Changing a nanobody against a RelE family toxin

A histidine on a loop of the target sits where the framework, CDR2 and CDR3 of the binder converge. The target is a type II toxin-antitoxin system RelE family toxin from the Bacillus cereus group, and the binder is a 115-residue nanobody. All structures and binding effects here are computed predictions, not experimental findings.

Target sequence: MNYEQFLNQQLKPHNVKVKFGQNALRDLKDYDKRTREIIITLLLKRGQSGPLIKPEGIGEPLHGNLKGFTKIKYKNLNLRIVYRPLKDGMILMAVIAVGPRDREKVYNLAVKRLTGFQHEMQKQA

Starting nanobody: EVQLVESGGGLVQTGDSLRLSCAASGSNLRSYTSAWFRQAPGKQRELVARVNPEGGTNYADFAKVRFTISRDTAKQTVYLQMSSLRPEDTAVYYCAVFLGLLTYWGQGTQVTVSS

This is the structural model for those sequences.
Amino acid sequence: MNYEQFLNQQLKPHNVKVKFGQNALRDLKDYDKRTREIIITLLLKRGQSGPLIKPEGIGEPLHGNLKGFTKIKYKNLNLRIVYRPLKDGMILMAVIAVGPRDREKVYNLAVKRLTGFQHEMQKQA
Amino acid sequence: EVQLVESGGGLVQTGDSLRLSCAASGSNLRSYTSAWFRQAPGKQRELVARVNPEGGTNYADFAKVRFTISRDTAKQTVYLQMSSLRPEDTAVYYCAVFLGLLTYWGQGTQVTVSS
């Protein structure tokens, strides 16, 4: 299943699209099918409800090296999805990392990925 | 169960203003994002504007100058103030509430803008 195509078909009427960075796609492969479906559901729900950072959307801002990013959390699995919302007509949810919060693991991964991620997103623009 | 009832549509002239209302029951607008969508003949339903639980808003590009979404959480009502209406704004306008994975829709109210 192509998760980006599914999400983008569902979110187009909501003025939202989703793009996974290559490392975030690799993160998804480390989860079983049930957990991947939860991750996709969380992204769908965020995109419908308003993926921008507060106050324009519902995203709590991240700070420091991840300024401009926000997260979706799922407490039952200690799971975080880290993405950058960008508005240019439509809202892009650009996903940089999916992983556990334990010992700031997902945030440390996102920071390490920043340079490559920025390059990936510029090629898509 | 959430029920949404739109009102305030009608036939207006180019340049007119119109205020749409959406009465919500069975939900708490303080807890969930509300939105207006529209669907013109032969087109897909498209977002007009959202208002989030904290009151923040965002708009589609066509709407951000001429339309204002608002809500009254005491009355459980969402509004769309439309100004400087144009014939291309002719559509059925729908209220929506996003409740977890569920989306609740009203039945829609027709807005027709004549030349």

Numbering runs sequentially along each chain, not by an antibody scheme. The histidine, target H14, lies against binder F37, L47 and F98. Nearby, binder T33, R50, N52 and N58 hydrogen-bond to the target's backbone, and binder E54 forms a salt bridge with target K54.

Step 1 is N52D+G56D, in CDR2. N52 hydrogen-bonds to the backbone of target P55 and G57 and rests against I58, while G56 grazes target P55 and E56. The predicted verdict is greatly reduced binding. No reliable pose emerges. New negative charges near backbone carbonyls and target E56 may be repelled, though neither change is tested alone.

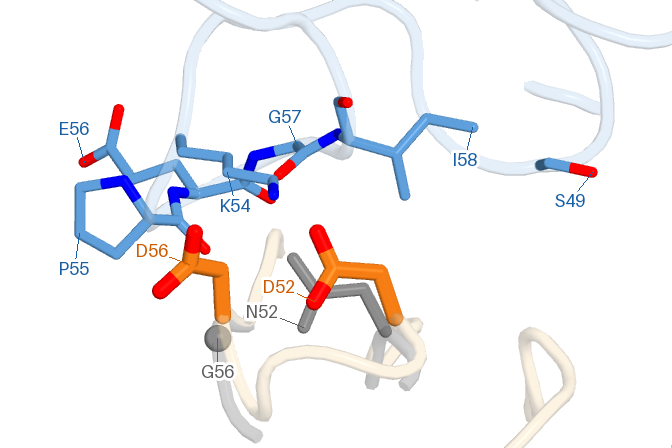
N52D+G56D overlaid on the earlier pose, with old side chains gray, new ones orange, and target residues including P55, E56, G57 and I58 blue. Each close-up shows one of several predicted models, with close polar atoms joined by dashes; the text follows the consensus of the predictions, so the two can differ.

Step 2 is N58I+F98W. N58 in CDR2 bonds to the backbone of target E56, and F98 in CDR3 lies against target H14 and Q48. Relative to the starting design, modelled binding deteriorates sharply. The binder cannot be placed with confidence. Isoleucine has no side-chain hydrogen bond to offer and tryptophan needs more room, so either could be responsible.

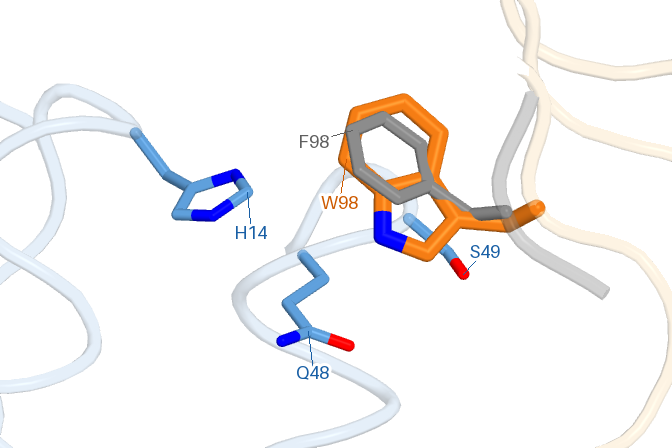
F98W overlaid on the earlier pose, beside target H14, Q48 and S49.

Step 3 is G56L, at the glycine that skims target P55 and E56. The computed verdict is strongly unfavorable. There is no dependable pose to inspect. Leucine may crowd the target loop, or CDR2 may need a backbone shape that glycine adopts most easily.

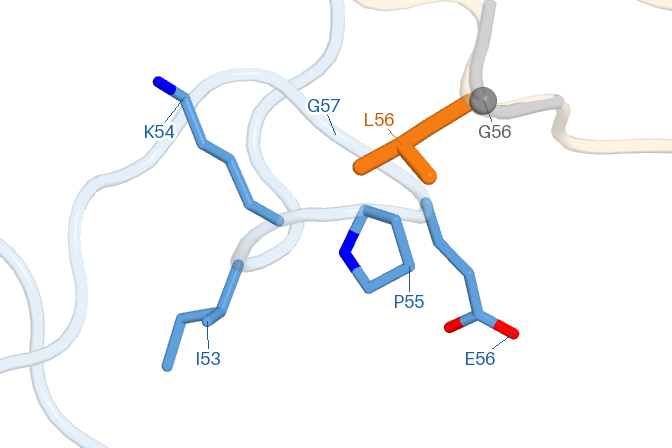
G56L overlaid on the earlier pose, beside target I53 through G57.

Step 4 is F98W alone, enlarging the ring that meets target H14 and Q48. With it applied, binding is predicted to be much reduced. The pose is uncertain, which suggests that the larger indole does not fit here. This change could account for step 2 by itself, leaving the effect of N58I unknown.

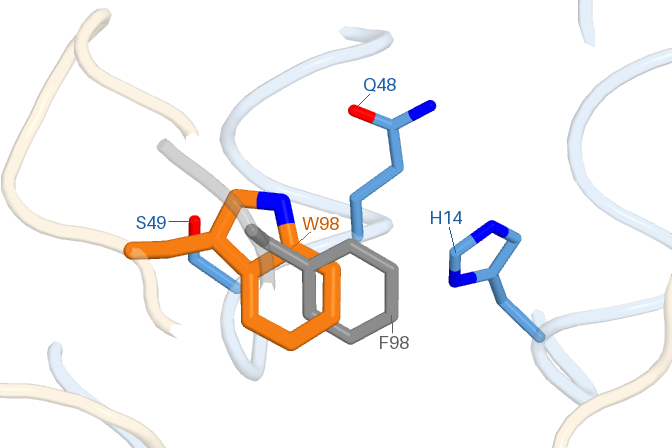
F98W with target H14, Q48 and S49.

Step 5 is T33L, in CDR1. T33 sits against target S49 and hydrogen-bonds to its backbone. With leucine in place, the modelled target is engaged far worse than by the starting design. No convincing complex forms, plausibly because leucine removes the hydroxyl and adds bulk at a close approach.

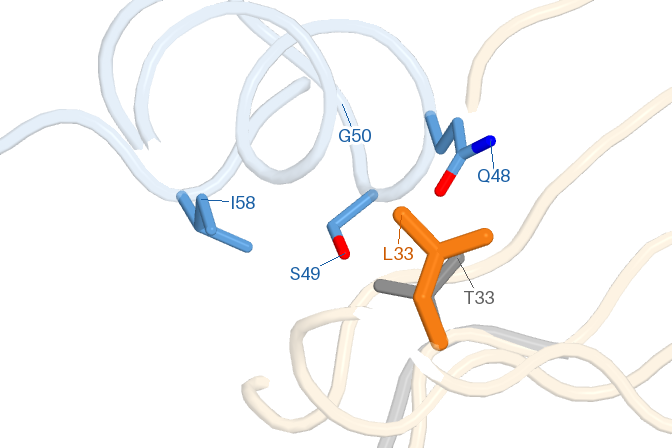
T33L overlaid on the earlier pose, beside target Q48, S49, G50 and I58.

Step 6 is F98Y+L101Q. F98 contacts target H14 and Q48, and L101 leans on target T41 and K45. The result is expected to be a far looser binder than the starting design. Its placement is unresolved. Both changes put polar groups where nonpolar ones made contact, which may carry a desolvation cost, but their effects cannot be separated.

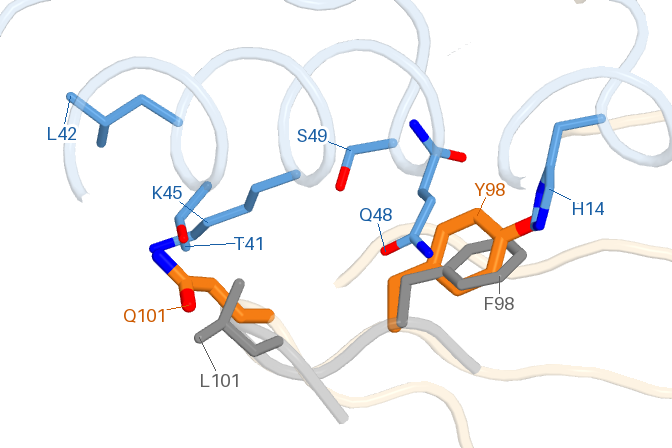
F98Y+L101Q overlaid on the earlier pose, near target H14, T41, K45 and Q48.

Step 7 is N58W, replacing the amide that bonds to the backbone of target E56. The verdict is a large loss of predicted binding. New contacts cannot be assigned. A lost hydrogen bond is a likely cause, and the bulky ring may add to the cost.

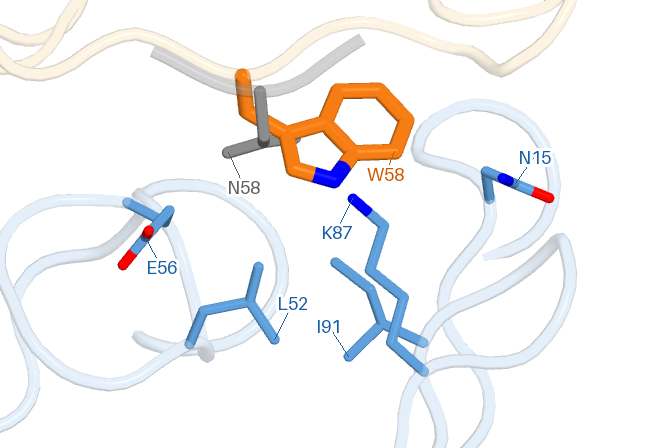
N58W with target N15, L52, E56, K87 and I91.

Step 8 is F98N+G100D. F98 rests on target H14 and Q48, while G100 only brushes target K45 and Q48. Against the starting design, computed binding deteriorates severely. No trustworthy pose results. Losing the aromatic surface is a plausible cause, although this pair does not reveal what either change does alone.

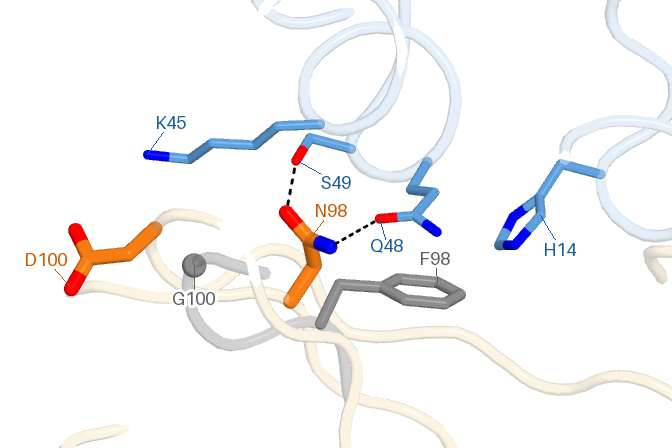
F98N+G100D with target H14, K45, Q48 and S49.

Step 9 is L101R, at the leucine touching target T41 and K45. The predicted verdict is strongly unfavorable. The binder finds no settled position, perhaps because arginine brings positive charge close to that lysine. The starting design remains the best design so far.

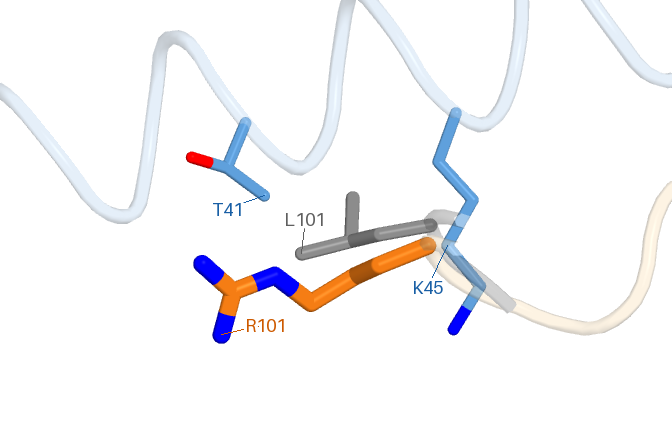
L101R overlaid on the earlier pose, beside target T41 and K45.

Step 10 is L99M, at a CDR3 position with no persistent target contact. With it applied, predicted binding is enhanced, and the change is carried forward. M99 makes no lasting contact either, and binder L101 loses its contact with target T41. The contacts do not explain the gain; an effect on the shape of CDR3 is possible.

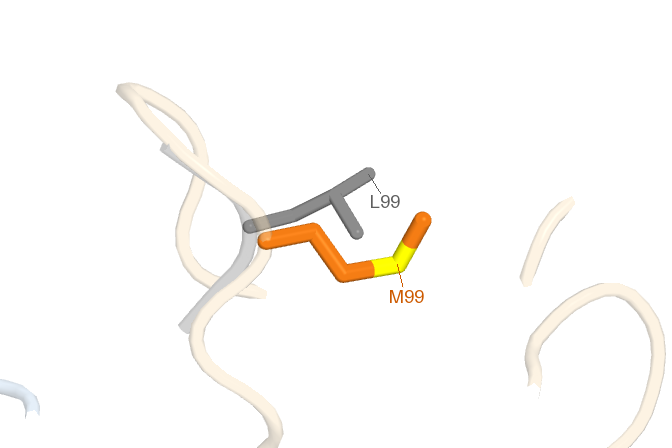
L99M, with no target residue near enough to draw.

Step 11 is T33S+R50A. T33 bonds to the backbone of target S49, while R50 bonds to the backbone of target H14, G47 and Q48 and lies against G50. With these changes, the modelled target is engaged far worse than by the best design so far. No reliable pose remains. Serine keeps a hydroxyl, whereas alanine loses arginine's reach and donors, making R50A the likelier cause, though it is not isolated.

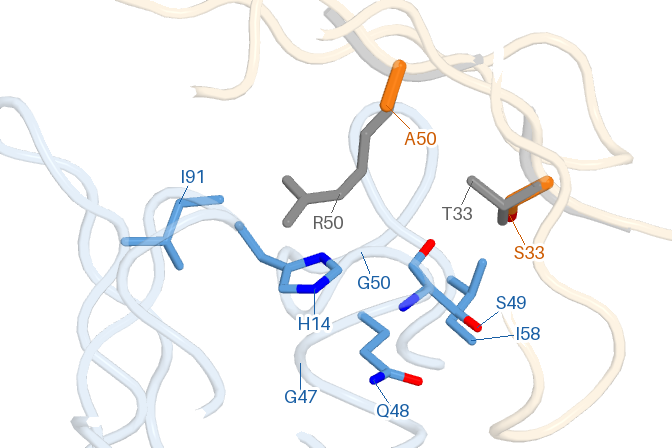
T33S+R50A overlaid on the earlier pose, near target H14 and G47 through G50.

Step 12 is G100D+L102S. G100 grazes target K45, and L102 has no lasting target contact. The result is predicted to be a far tighter binder than the best design so far, and both changes join L99M. D100 and S102 each touch target K45 only lightly, but the backbone of binder M99 now hydrogen-bonds to it. Binder L101 loses contact with that lysine, as binder D61 does with target G89.

An acid near the lysine and a polar replacement for an unengaged leucine may let CDR3 settle more favorably, but neither earns the credit alone. The presence of G100D here points toward F98N as the problem in step 8, although the backgrounds differ.

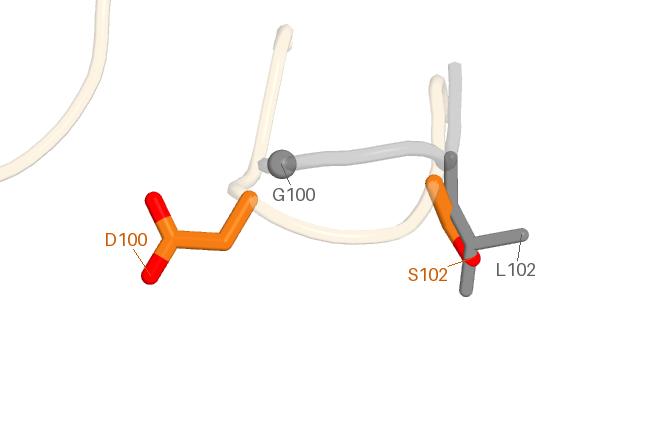
G100D+L102S, with no target residue near enough to draw.

Step 13 is N52T. At this stage N52 hydrogen-bonds to the backbone of target P55 and G57. The computed verdict is improved binding, and the change is kept. T52 retains the bond to target P55 and nestles against G57 and I58. Binder D61 regains target G89, while the bond from binder M99 to target K45 disappears. Threonine probably suits this loop by combining a neutral donor with a methyl group for close packing.

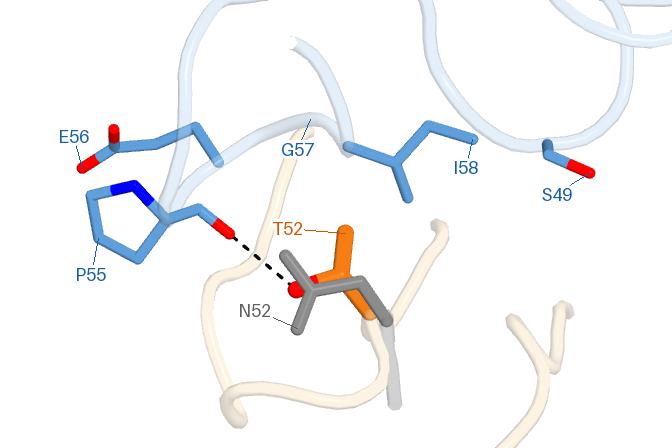
N52T with target S49 and P55 through I58.

Step 14 is Y59W. Y59 hydrogen-bonds through its own backbone to target K87. Relative to the best design so far, predicted binding persists about unchanged, and tyrosine stays. W59 makes the same bond, which presumably depends little on which ring is attached.

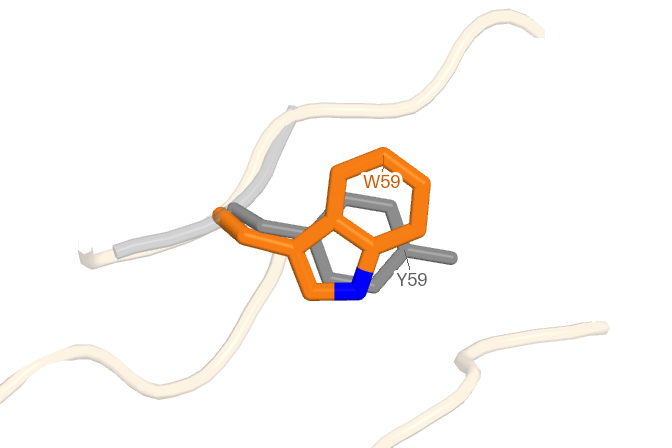
Y59W, with no target residue near enough to draw.

Step 15 is G56A+T57V. G56 skims target P55 and E56, and T57 lightly touches target E56. The modelled verdict is strongly unfavorable. The complex is no longer well defined. T57V may contribute, but every variant replacing G56 has fared badly, consistent with a need for glycine's small size or flexibility.

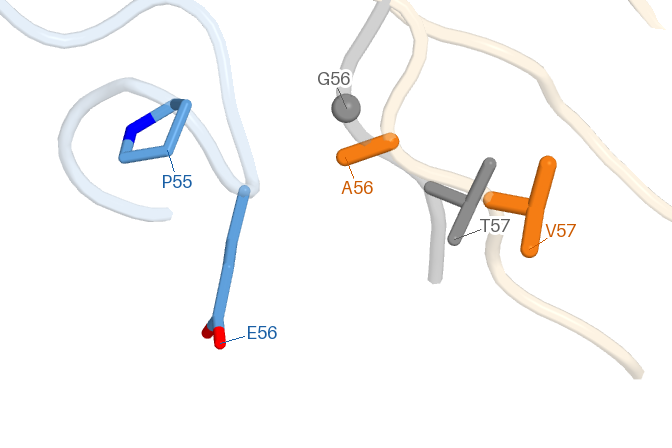
G56A+T57V with target P55 and E56.

Step 16 is T103S, at a CDR3 residue in glancing contact with target Q48. With it applied, binding is expected to be roughly maintained, and the change is not kept. Serine brushes Q48 in the same way, while binder D61 loses target G89. The threonine methyl seems to matter little here.

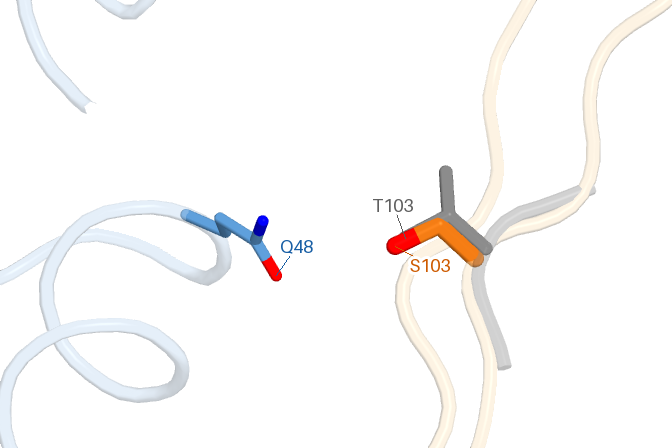
T103S with target Q48.

Step 17 is T33A+R50Q. T33 holds the backbone of target S49, and R50 that of target H14, G47 and Q48. With both replaced, the target is predicted to be engaged far worse than by the best design so far. No credible pose appears. Alanine lacks the hydroxyl, and glutamine is shorter than arginine and uncharged, so either could undo this hydrogen-bond network.

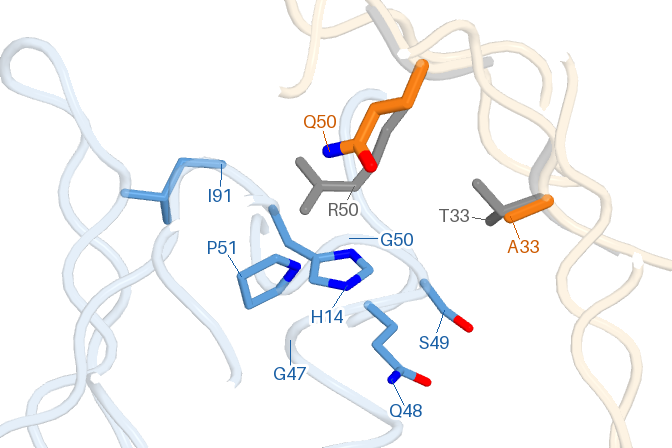
T33A+R50Q overlaid on the earlier pose, near target H14 and G47 through P51.

Step 18 is D100Q. In the current model of the best design so far, D100 hydrogen-bonds through its backbone to target K45. The variant is computed to be about as tight a binder, and aspartate stays. Q100 only grazes K45, binder F98 gains contact with target S49, and binder D61 loses target G89. Negative charge at position 100 thus appears dispensable, which weakens a purely electrostatic reading of step 12.

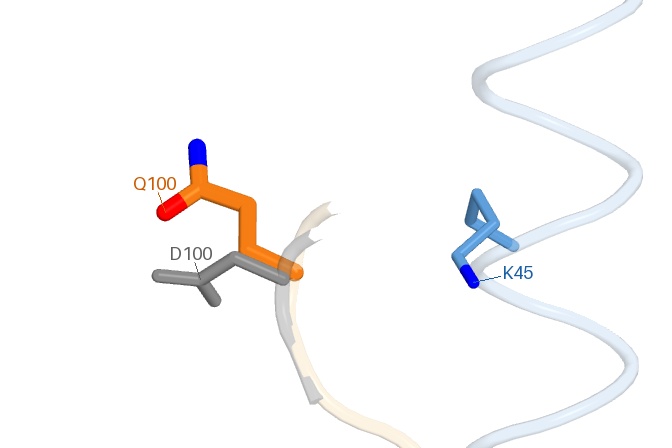
D100Q with target K45.

The best design overall comes from step 13 and carries N52T+L99M+G100D+L102S. It is predicted to bind far better than the starting design, and its interface is modelled with confidence.

Final nanobody: EVQLVESGGGLVQTGDSLRLSCAASGSNLRSYTSAWFRQAPGKQRELVARVTPEGGTNYADFAKVRFTISRDTAKQTVYLQMSSLRPEDTAVYYCAVFMDLSTYWGQGTQVTVSS

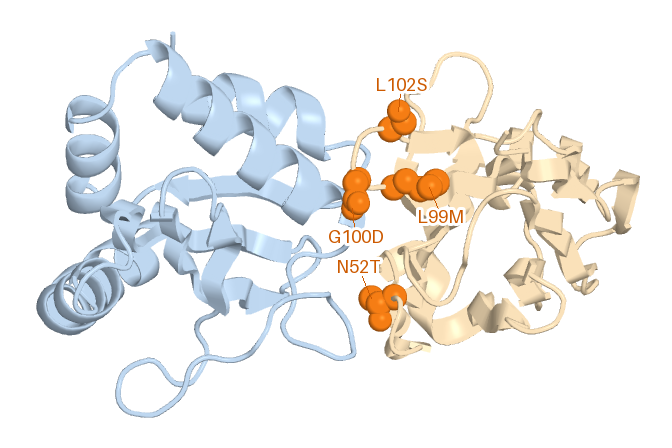
The whole final complex, with the target pale blue, the binder pale orange, and side chains that differ from the start as orange spheres.

The predictions favor a binder that satisfies this target's exposed backbone. That means a long, positively charged donor at binder position 50 for target H14, G47 and Q48, and a small hydroxyl-bearing residue at 33 for target S49, although R50 is only ever changed together with T33. Along the target loop from P55 to I58, they favor compact, neutral, polar side chains, threonine at 52 and asparagine at 58, with glycine kept at 56. Against target H14 and Q48, phenylalanine at 98 is preferred over every variant that replaces it.

Binder F37, Q44 and L47 cover target P13 through N15, and binder E54 and D61 form salt bridges with target K54 and K87 respectively, though no step tests these positions. Near target K45, the predictions favor methionine at 99 and polar residues at 100 and 102, taken as a pair. Positions 59 and 103 tolerate conservative changes. They disfavor added bulk at 33, 56, 58 and 98, paired acids at 52 and 56, arginine at 101, and shortening the side chains at 33 and 50 together.